Mutants of a minibinder against a mycobacterial antitoxin domain

The target was the antitoxin Xre/MbcA/ParS-like toxin-binding domain-containing protein from Mycobacteriales.

Target sequence: MAADDPLSQQRVLFLADVFSRAQLAKWIGVSPSQTSRWASGEERPGPAAAPALIDLEHVYSRARLVWGGDSARIWMESANAFLGGARPLDVLLTDGPARVLQALDAEMWGGAA

Starting binder sequence: SLAELVERFRELLAKADEMDADELYAKLKELSDRLREMPKEMGDDFSEEEQELLKELFGLSSQIIMEYIAKKARQ

The two are predicted to dock like this:
């Protein structure tokens, strides 16, 4: 049931508040109006978008254990050498959460080798 | 201030290659703790300039982490 997110409206509202509707739409590759329909509950995210939104909320929530809200968001938007210079936000979309969480763990205690 | 903390990260990266791994880790932890404890104006309302500084800071931190990992791998 990875494509069916019964909490999708609440998740989109939360993520759009953190990342803005425009940036969330740009990141996931949909129009801002489609993101608005998700937020209003008129439409649920489809099979490609729903898992990405769940992953984004998961990783962001983990980053909030390390930093405050703006700092956690900005970390996800910042080039990261552990990720070969890519942004965590972009790696999350292409590779899923595992590598991003490893990069976050490295930040938490300075490189758990 | 945030700008001052970024400068500390820049300085640490600049000398990281010459440092012992344990010394590098301890210094990185000290600076990272300062970042987490920074009470930026009642939370997270960073200006555009401050956001750019924070992006630089996170980039520097990740580069220092990679230097540390490389040093440990050579031990």
């Amino acid at each position: 049931m990875a494509a069916d997110d019964p909490l999708s409206q609440q998740r989109v509202l939360f993520l759009a508040d953190v990342f803005s509707r425009a940036q969330l739409a740009k990141w996931i590759g949909v129009s801002p109006s489609q993101t608005s329909r998700w937020a209003s509950g008129e439409e649920r995210p489809g099979p490609a978008a729903a898992p990405a939104l769940i992953d984004l909320e998961h990783v962001y929530s983990r980053a909030r254990l390390v930093w405050g809200g703006d700092s956690a968001r900005i970390w996800m938007e910042s080039a990261n050498a552990f990720l070969g210079g890519a942004r965590p936000l972009d790696v999350l979309l292409t590779d899923g959460p595992a590598r991003v969480l490893q990069a976050l763990d490295a930040e938490m205690w300075g490189g758990a080798a | 201030s945030l700008a001052e903390l970024v400068e500390r990260f820049r300085e640490l990266l600049a000398k990281a290659d010459e440092m012992d791994a344990d010394e590098l880790y301890a210094k990185l932890k000290e600076l990272s703790d300062r970042l987490r404890e920074m009470p930026k104006e009642m939370g997270d309302d960073f200006s555009e300039e401050e956001q750019e500084l924070l992006k630089e800071l996170f980039g520097l931190s990740s580069q220092i982490i990679m230097e540390y990992i490389a040093k440990k791998a050579r031990q």

All structures and effects on binding described here were computed rather than measured.

Relative to the starting design, L35I was predicted to bind worse. In the binder's second helix, L35 had only grazed target W67, whereas isoleucine rested against it. However, binder R36 lost contact with target V66, and binder F58 with target S78. The β-branched side chain may have gained its local contact at the expense of the surrounding fit, and it was not retained.

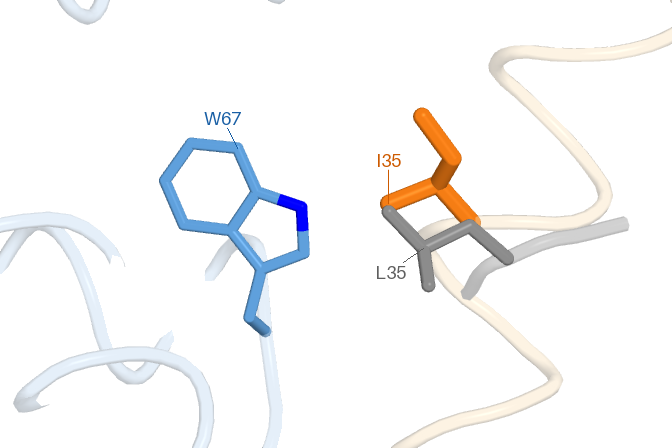
L35I beside target W67, with the old side chain in gray, the new one in orange and target residues in blue. The close-ups each come from a single predicted structure, whose polar contacts are dashed; the discussion ignores those that don't recur across predictions.

For the S61E mutant, the computed verdict was severely impaired binding. S61, in the binder's third helix, had formed a hydrogen bond with target E107, and the mutant could not be placed reliably on the target. Repulsion between neighboring carboxylates was a likely cause. Serine was kept.

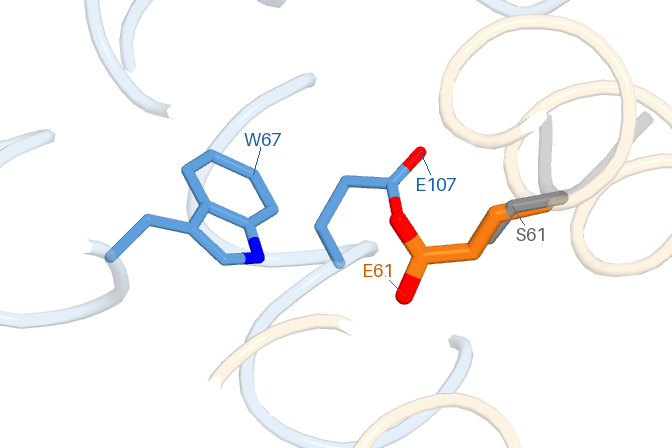
S61E laid onto the earlier pose, with target W67 and E107.

Introduced together, L28F/R36E were a large predicted setback. Both lay in the binder's second helix, where L28 had skimmed target G110 and R36 had leaned on target V66. No dependable binding mode emerged. The bulkier ring or the charge reversal could have been responsible, and both were discarded.

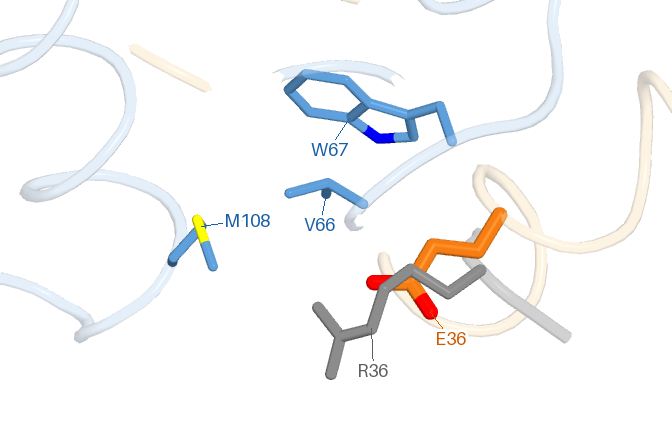
R36E with target V66, W67 and M108.

Compared with the starting design, Q51E/M66Y was predicted to bind better. Both positions belonged to the binder's third helix. Q51 had lain against target I74, and glutamate preserved that contact while adding a salt bridge to target R73, although it also approached the like-charged target E77. Y66 covered target A81 and F82, as methionine had. Either the new ion pair or the broader aromatic surface might have supplied the gain. This mutant became the current lead.

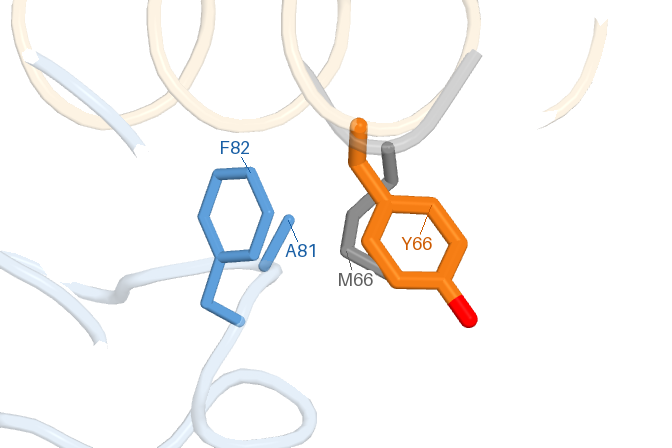
M66Y with target A81 and F82.

The R36K/A70K mutant was assessed as a weaker predicted binder than the current lead. Binder R36 had made only glancing contact with target V66, W67, E107 and M108, whereas lysine settled against V66 and W67. Binder position 70, in the third helix, had no stable contact as either alanine or lysine. These contacts did not explain the decline, and the pair was dropped.

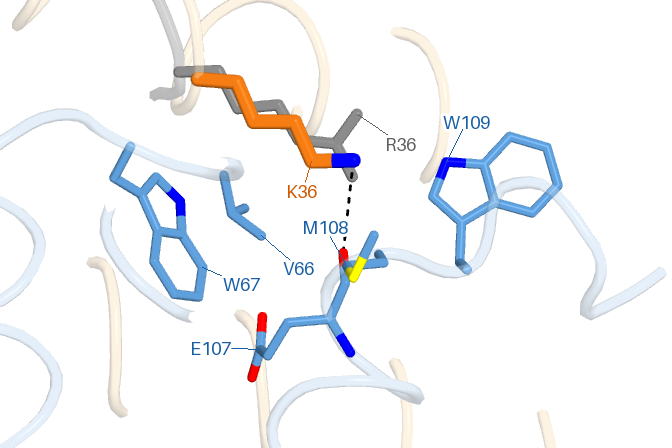
R36K with target V66, W67, E107, M108 and W109.

In the current lead, K55F/Y66A caused a large loss of predicted binding. On the binder's third helix, K55 had rested on target S78 and Y66 on target A81 and F82. The mutant's position on the target was uncertain. Alanine would leave much of that nonpolar patch uncovered, and a rigid phenyl ring might fit poorly where lysine had been, but the effects were not separated. Neither mutation was kept.

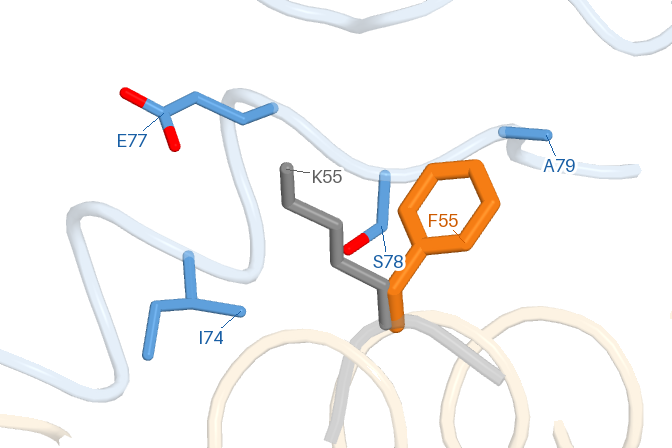
K55F laid onto the earlier pose, with target I74, E77, S78 and A79.

Against the current lead, L54T/I65V was computed to be worse. In the binder's third helix, T54 still met target I74, as leucine had, and binder K55 now touched it too. Binder I65 had spanned target F82, E107 and W109, but valine reached only F82. Shorter reach at 65 or greater polarity at 54 plausibly weakened the packing, and the lead was unchanged.

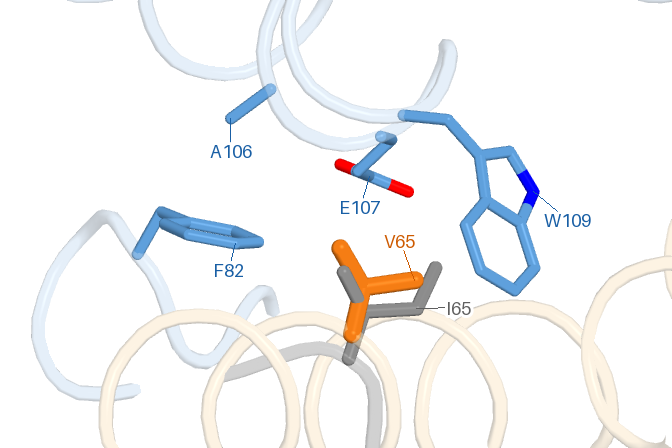
I65V with target F82, A106, E107 and W109.

The prediction for F58L/G59A was a greatly impaired binder. F58, midway along the binder's third helix, had nestled among target W67, S71, I74, W75 and S78, while binder G59 lay just within reach of target A79. The mutant yielded no trustworthy complex and was rejected. Leucine probably could not fill the site occupied by the aromatic ring, although crowding by the new methyl group at 59 could not be excluded.

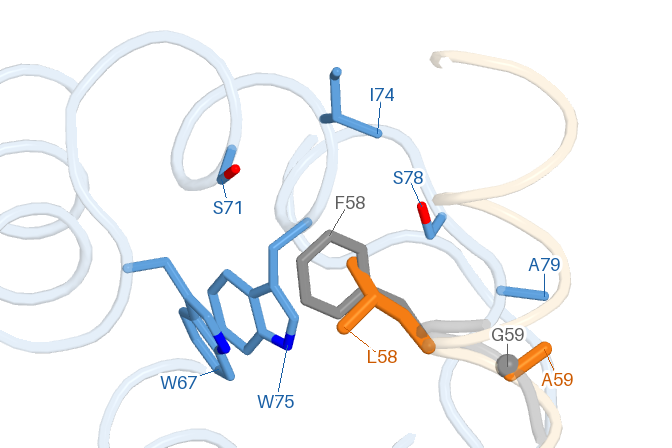
F58L/G59A laid onto the earlier pose, with target W67, S71, I74, W75, S78 and A79.

Introducing Y25I/F46D/L54I was a major setback for modelled binding. Y25, in the binder's second helix, had lain against target W109. F46, in the binder loop before the third helix, had contacted target D70 and I74, and binder L54 had shared I74. No convincing arrangement was found for the mutant. Aspartate at 46 would replace nonpolar packing with a negative charge beside target D70, a plausible liability, though it was not tested alone. None of these mutations was carried forward.

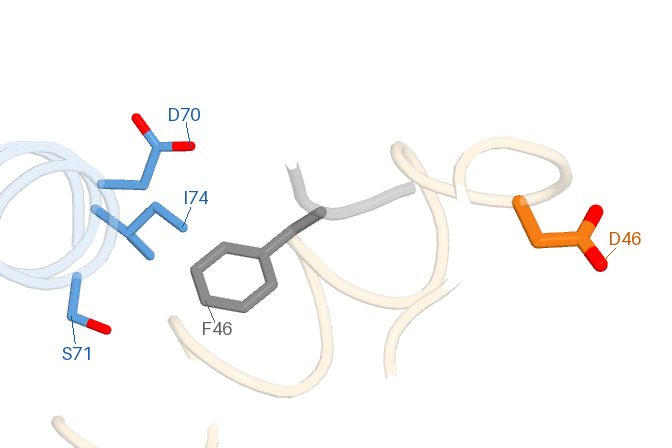
F46D laid onto the earlier pose, with target D70, S71 and I74.

Relative to the current lead, E51D was predicted to be about equivalent. The shorter binder side chain retained the salt bridge to target R73 and the contact with target I74, and no longer sat close to target E77. Binder R36 also gained contact with target W67. Either acidic residue thus appeared able to serve at 51, and glutamate stayed.

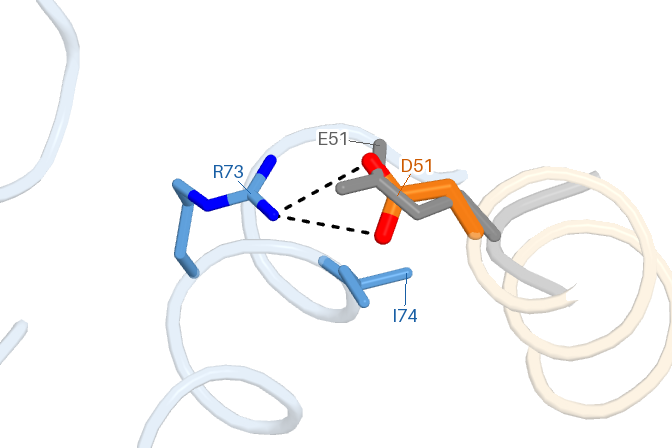
E51D with target R73 and I74.

For D44G/F46V/L54V, the computed verdict was much poorer binding. Glycine removed a binder loop charge that had been near the like-charged target D70. The valines shortened binder F46, which had covered target D70 and I74, and binder L54, which had also met I74. The mutant could not be docked with any certainty, perhaps because too little nonpolar surface remained around target I74. It was set aside.

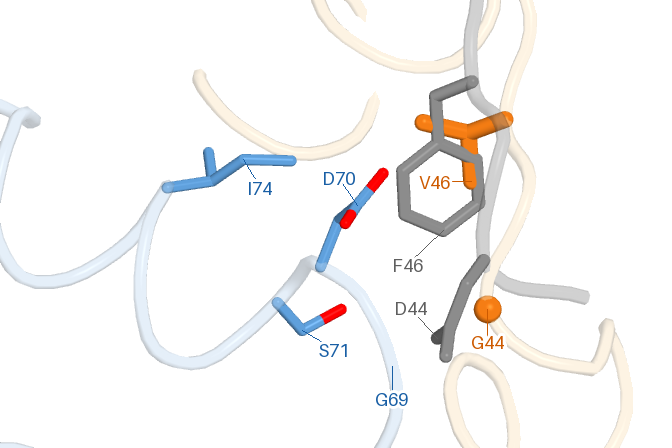
F46V and D44G with target G69, D70, S71 and I74.

Introduced into the current lead, I69K was a predicted improvement. Near the end of the binder's third helix, lysine lay against target F82 as isoleucine had, presumably through its methylene chain. The only contact gained was elsewhere, between binder L35 and target W67, so the local contacts did not account for the benefit. This mutant became the current lead.

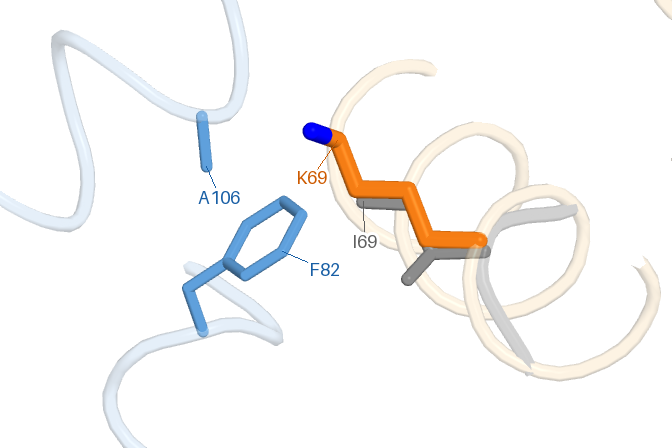
I69K with target F82 and A106.

Compared with the current lead, Y68W was predicted to bind far worse. Both tyrosine and tryptophan at this position in the binder's third helix rested on target W109. The larger indole may have been harder to accommodate, but the contacts gave no clear reason for so large a loss. Tyrosine was retained.

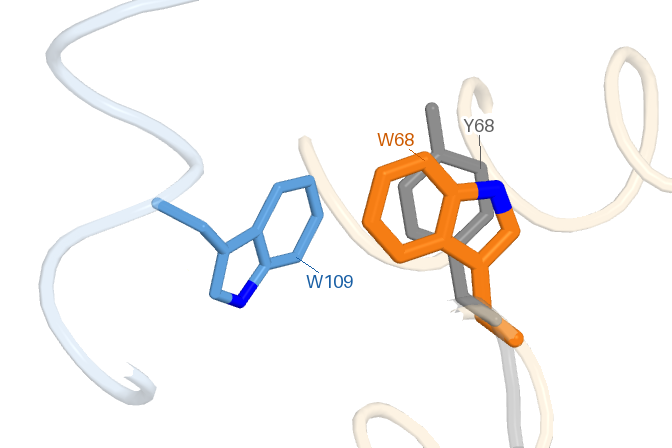
Y68W with target W109.

The Y25F/P39M/F46Y mutant was assessed as roughly equivalent in predicted binding. Binder F25 kept the contact with target W109 without a hydroxyl. In the binder's second helix, P39 had brushed target S71, whereas methionine reached target W67. Binder Y46 preserved the contacts with target D70 and I74 and hydrogen-bonded to target S71. Binder R36 and D44 gained hydrogen bonds to the target backbone at V66 and D70, respectively, and binder K55 formed a salt bridge with target E77, while binder L35 lost target W67. The added polar contacts brought no net gain, and the lead was unchanged.

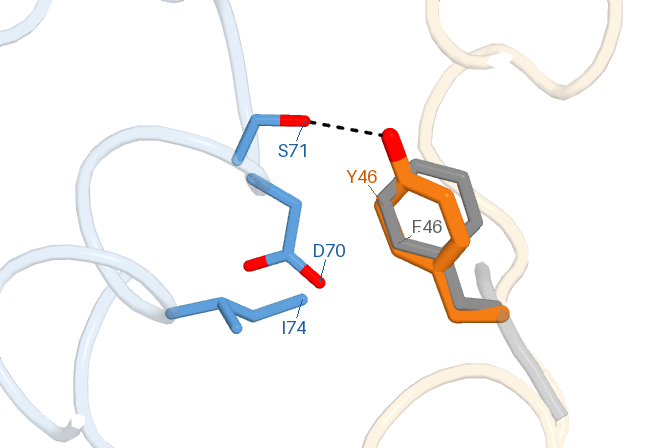
F46Y with target D70, S71 and I74.

Added to the current lead, D44G/S61R/I65M improved predicted binding. Binder S61 had by then no persistent target contact, whereas arginine lay along target W67 and engaged target E107 through both a salt bridge and a backbone hydrogen bond. Binder G44 removed the charge near target D70, and binder M65 kept target F82 and E107 but gave up W109. Contacts of binder F58 with target S78 and of binder Q63 with target A81 were also lost. Better charge complementarity was a reasonable explanation, consistent with the earlier S61E result, but no single mutation could be credited. All three were carried into the new lead.

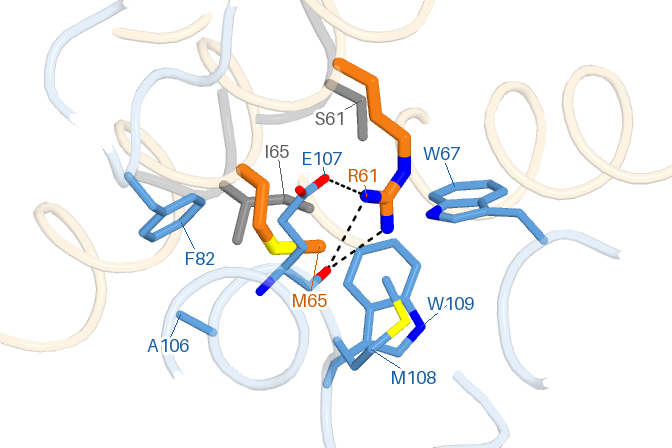
I65M and S61R with target W67, F82, A106, E107, M108 and W109.

Against the current lead, E51R/L54F/S62M was computed to be far worse. In the binder's third helix, E51 had paired with target R73, L54 had met target I74, and S62 had touched target N80 and hydrogen-bonded to the backbone of target A81. The mutant was modelled in a different pose, with binder R51 and F54 against target L65, and binder M62 against target I54 and H58. A positive charge facing target R73, added bulk and loss of the serine hydroxyl could each have disfavored the original arrangement. The mutant was discarded.

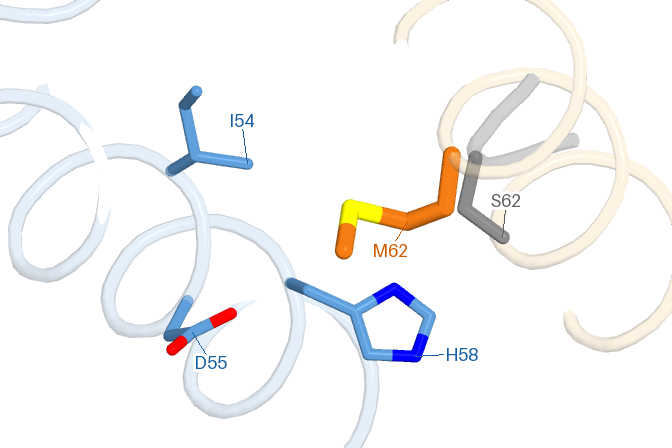
S62M with target I54, D55 and H58, the old binder laid onto the new pose.

For K40R/R61Y, the prediction was an essentially equivalent binder. Position 40, in the binder's second helix, only grazed target D70 with either side chain. Binder Y61 lost the salt bridge to target E107 but kept the backbone hydrogen bond, lay against target W67, E107 and W109, and hydrogen-bonded to W109, as binder S32 now also did. Aromatic packing and hydrogen bonding apparently compensated for the ion pair, suggesting that a positive charge at 61 was not essential. The lead was kept.

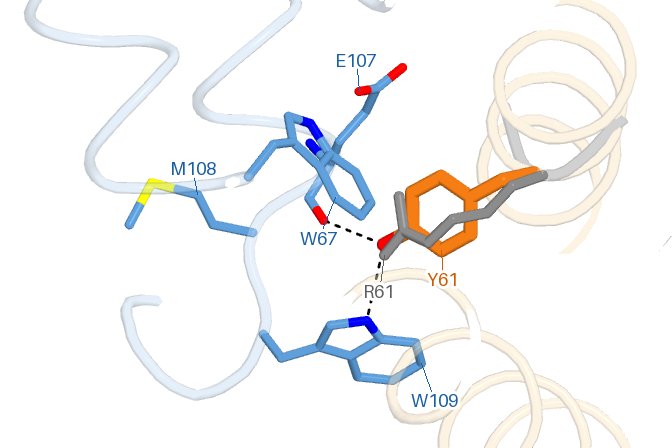
R61Y with target W67, E107, M108 and W109.

Introduced into the current lead, G44Y was approximately neutral for predicted binding. Glycine in this binder loop had scarcely reached target D70, whereas tyrosine lay across target G68 and G69. This extra surface, probably at the rim of the interface, gave no clear benefit, and glycine remained.

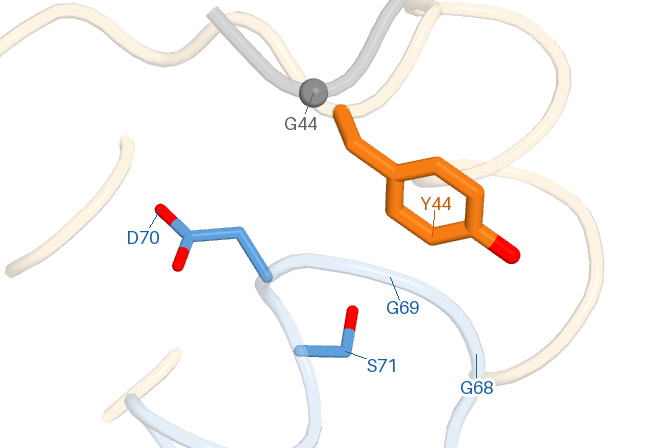
G44Y with target G68, G69, D70 and S71.

The best design overall combined the mutations Q51E/M66Y, I69K and D44G/S61R/I65M. It was predicted to bind far better than the starting design, and its interface was modelled with confidence.

Final binder sequence: SLAELVERFRELLAKADEMDADELYAKLKELSDRLREMPKEMGGDFSEEEEELLKELFGLRSQIMYEYKAKKARQ

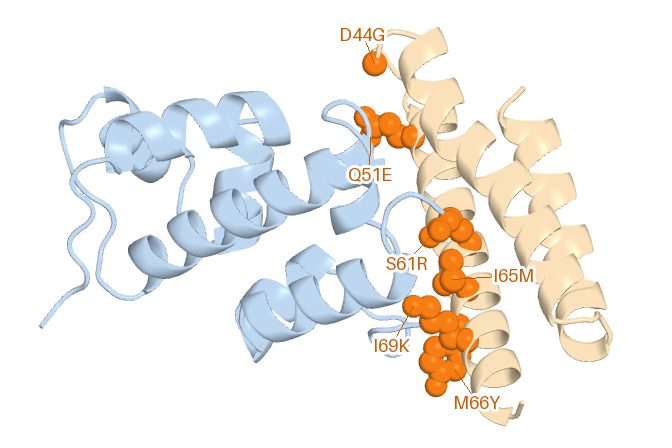
The final complex, with the target in pale blue, the binder in pale orange and side chains that differ from the start as orange spheres.

Overall, the predictions favored a nonpolar core built on the binder's third helix: F58 among target W67, S71, I74 and W75, leucine at 54 and an aromatic ring at 46 over target I74, and M65 and Y66 against target F82. The binder's aromatic residue 25 met target W109. Around this core, the predictions favored an acid at binder 51 for target R73, arginine or tyrosine at 61 for target W67 and E107, and possibly an uncharged residue at 44 near target D70. Binder S62, R36 and K69 hydrogen-bonded to the target backbone at A81, V66 and A106 in the final model, and binder K55 paired with target E77.

The predictions disfavored glutamate at binder 61, isoleucine at 35 and tryptophan at 68, each tested alone. Less certainly, because these changes came in combinations, they argued against smaller side chains at 46, 58, 65 or 66, replacing L54 or R36, a positive charge at 51 and bulk at 62. Additional contacts alone did not reliably improve predicted binding.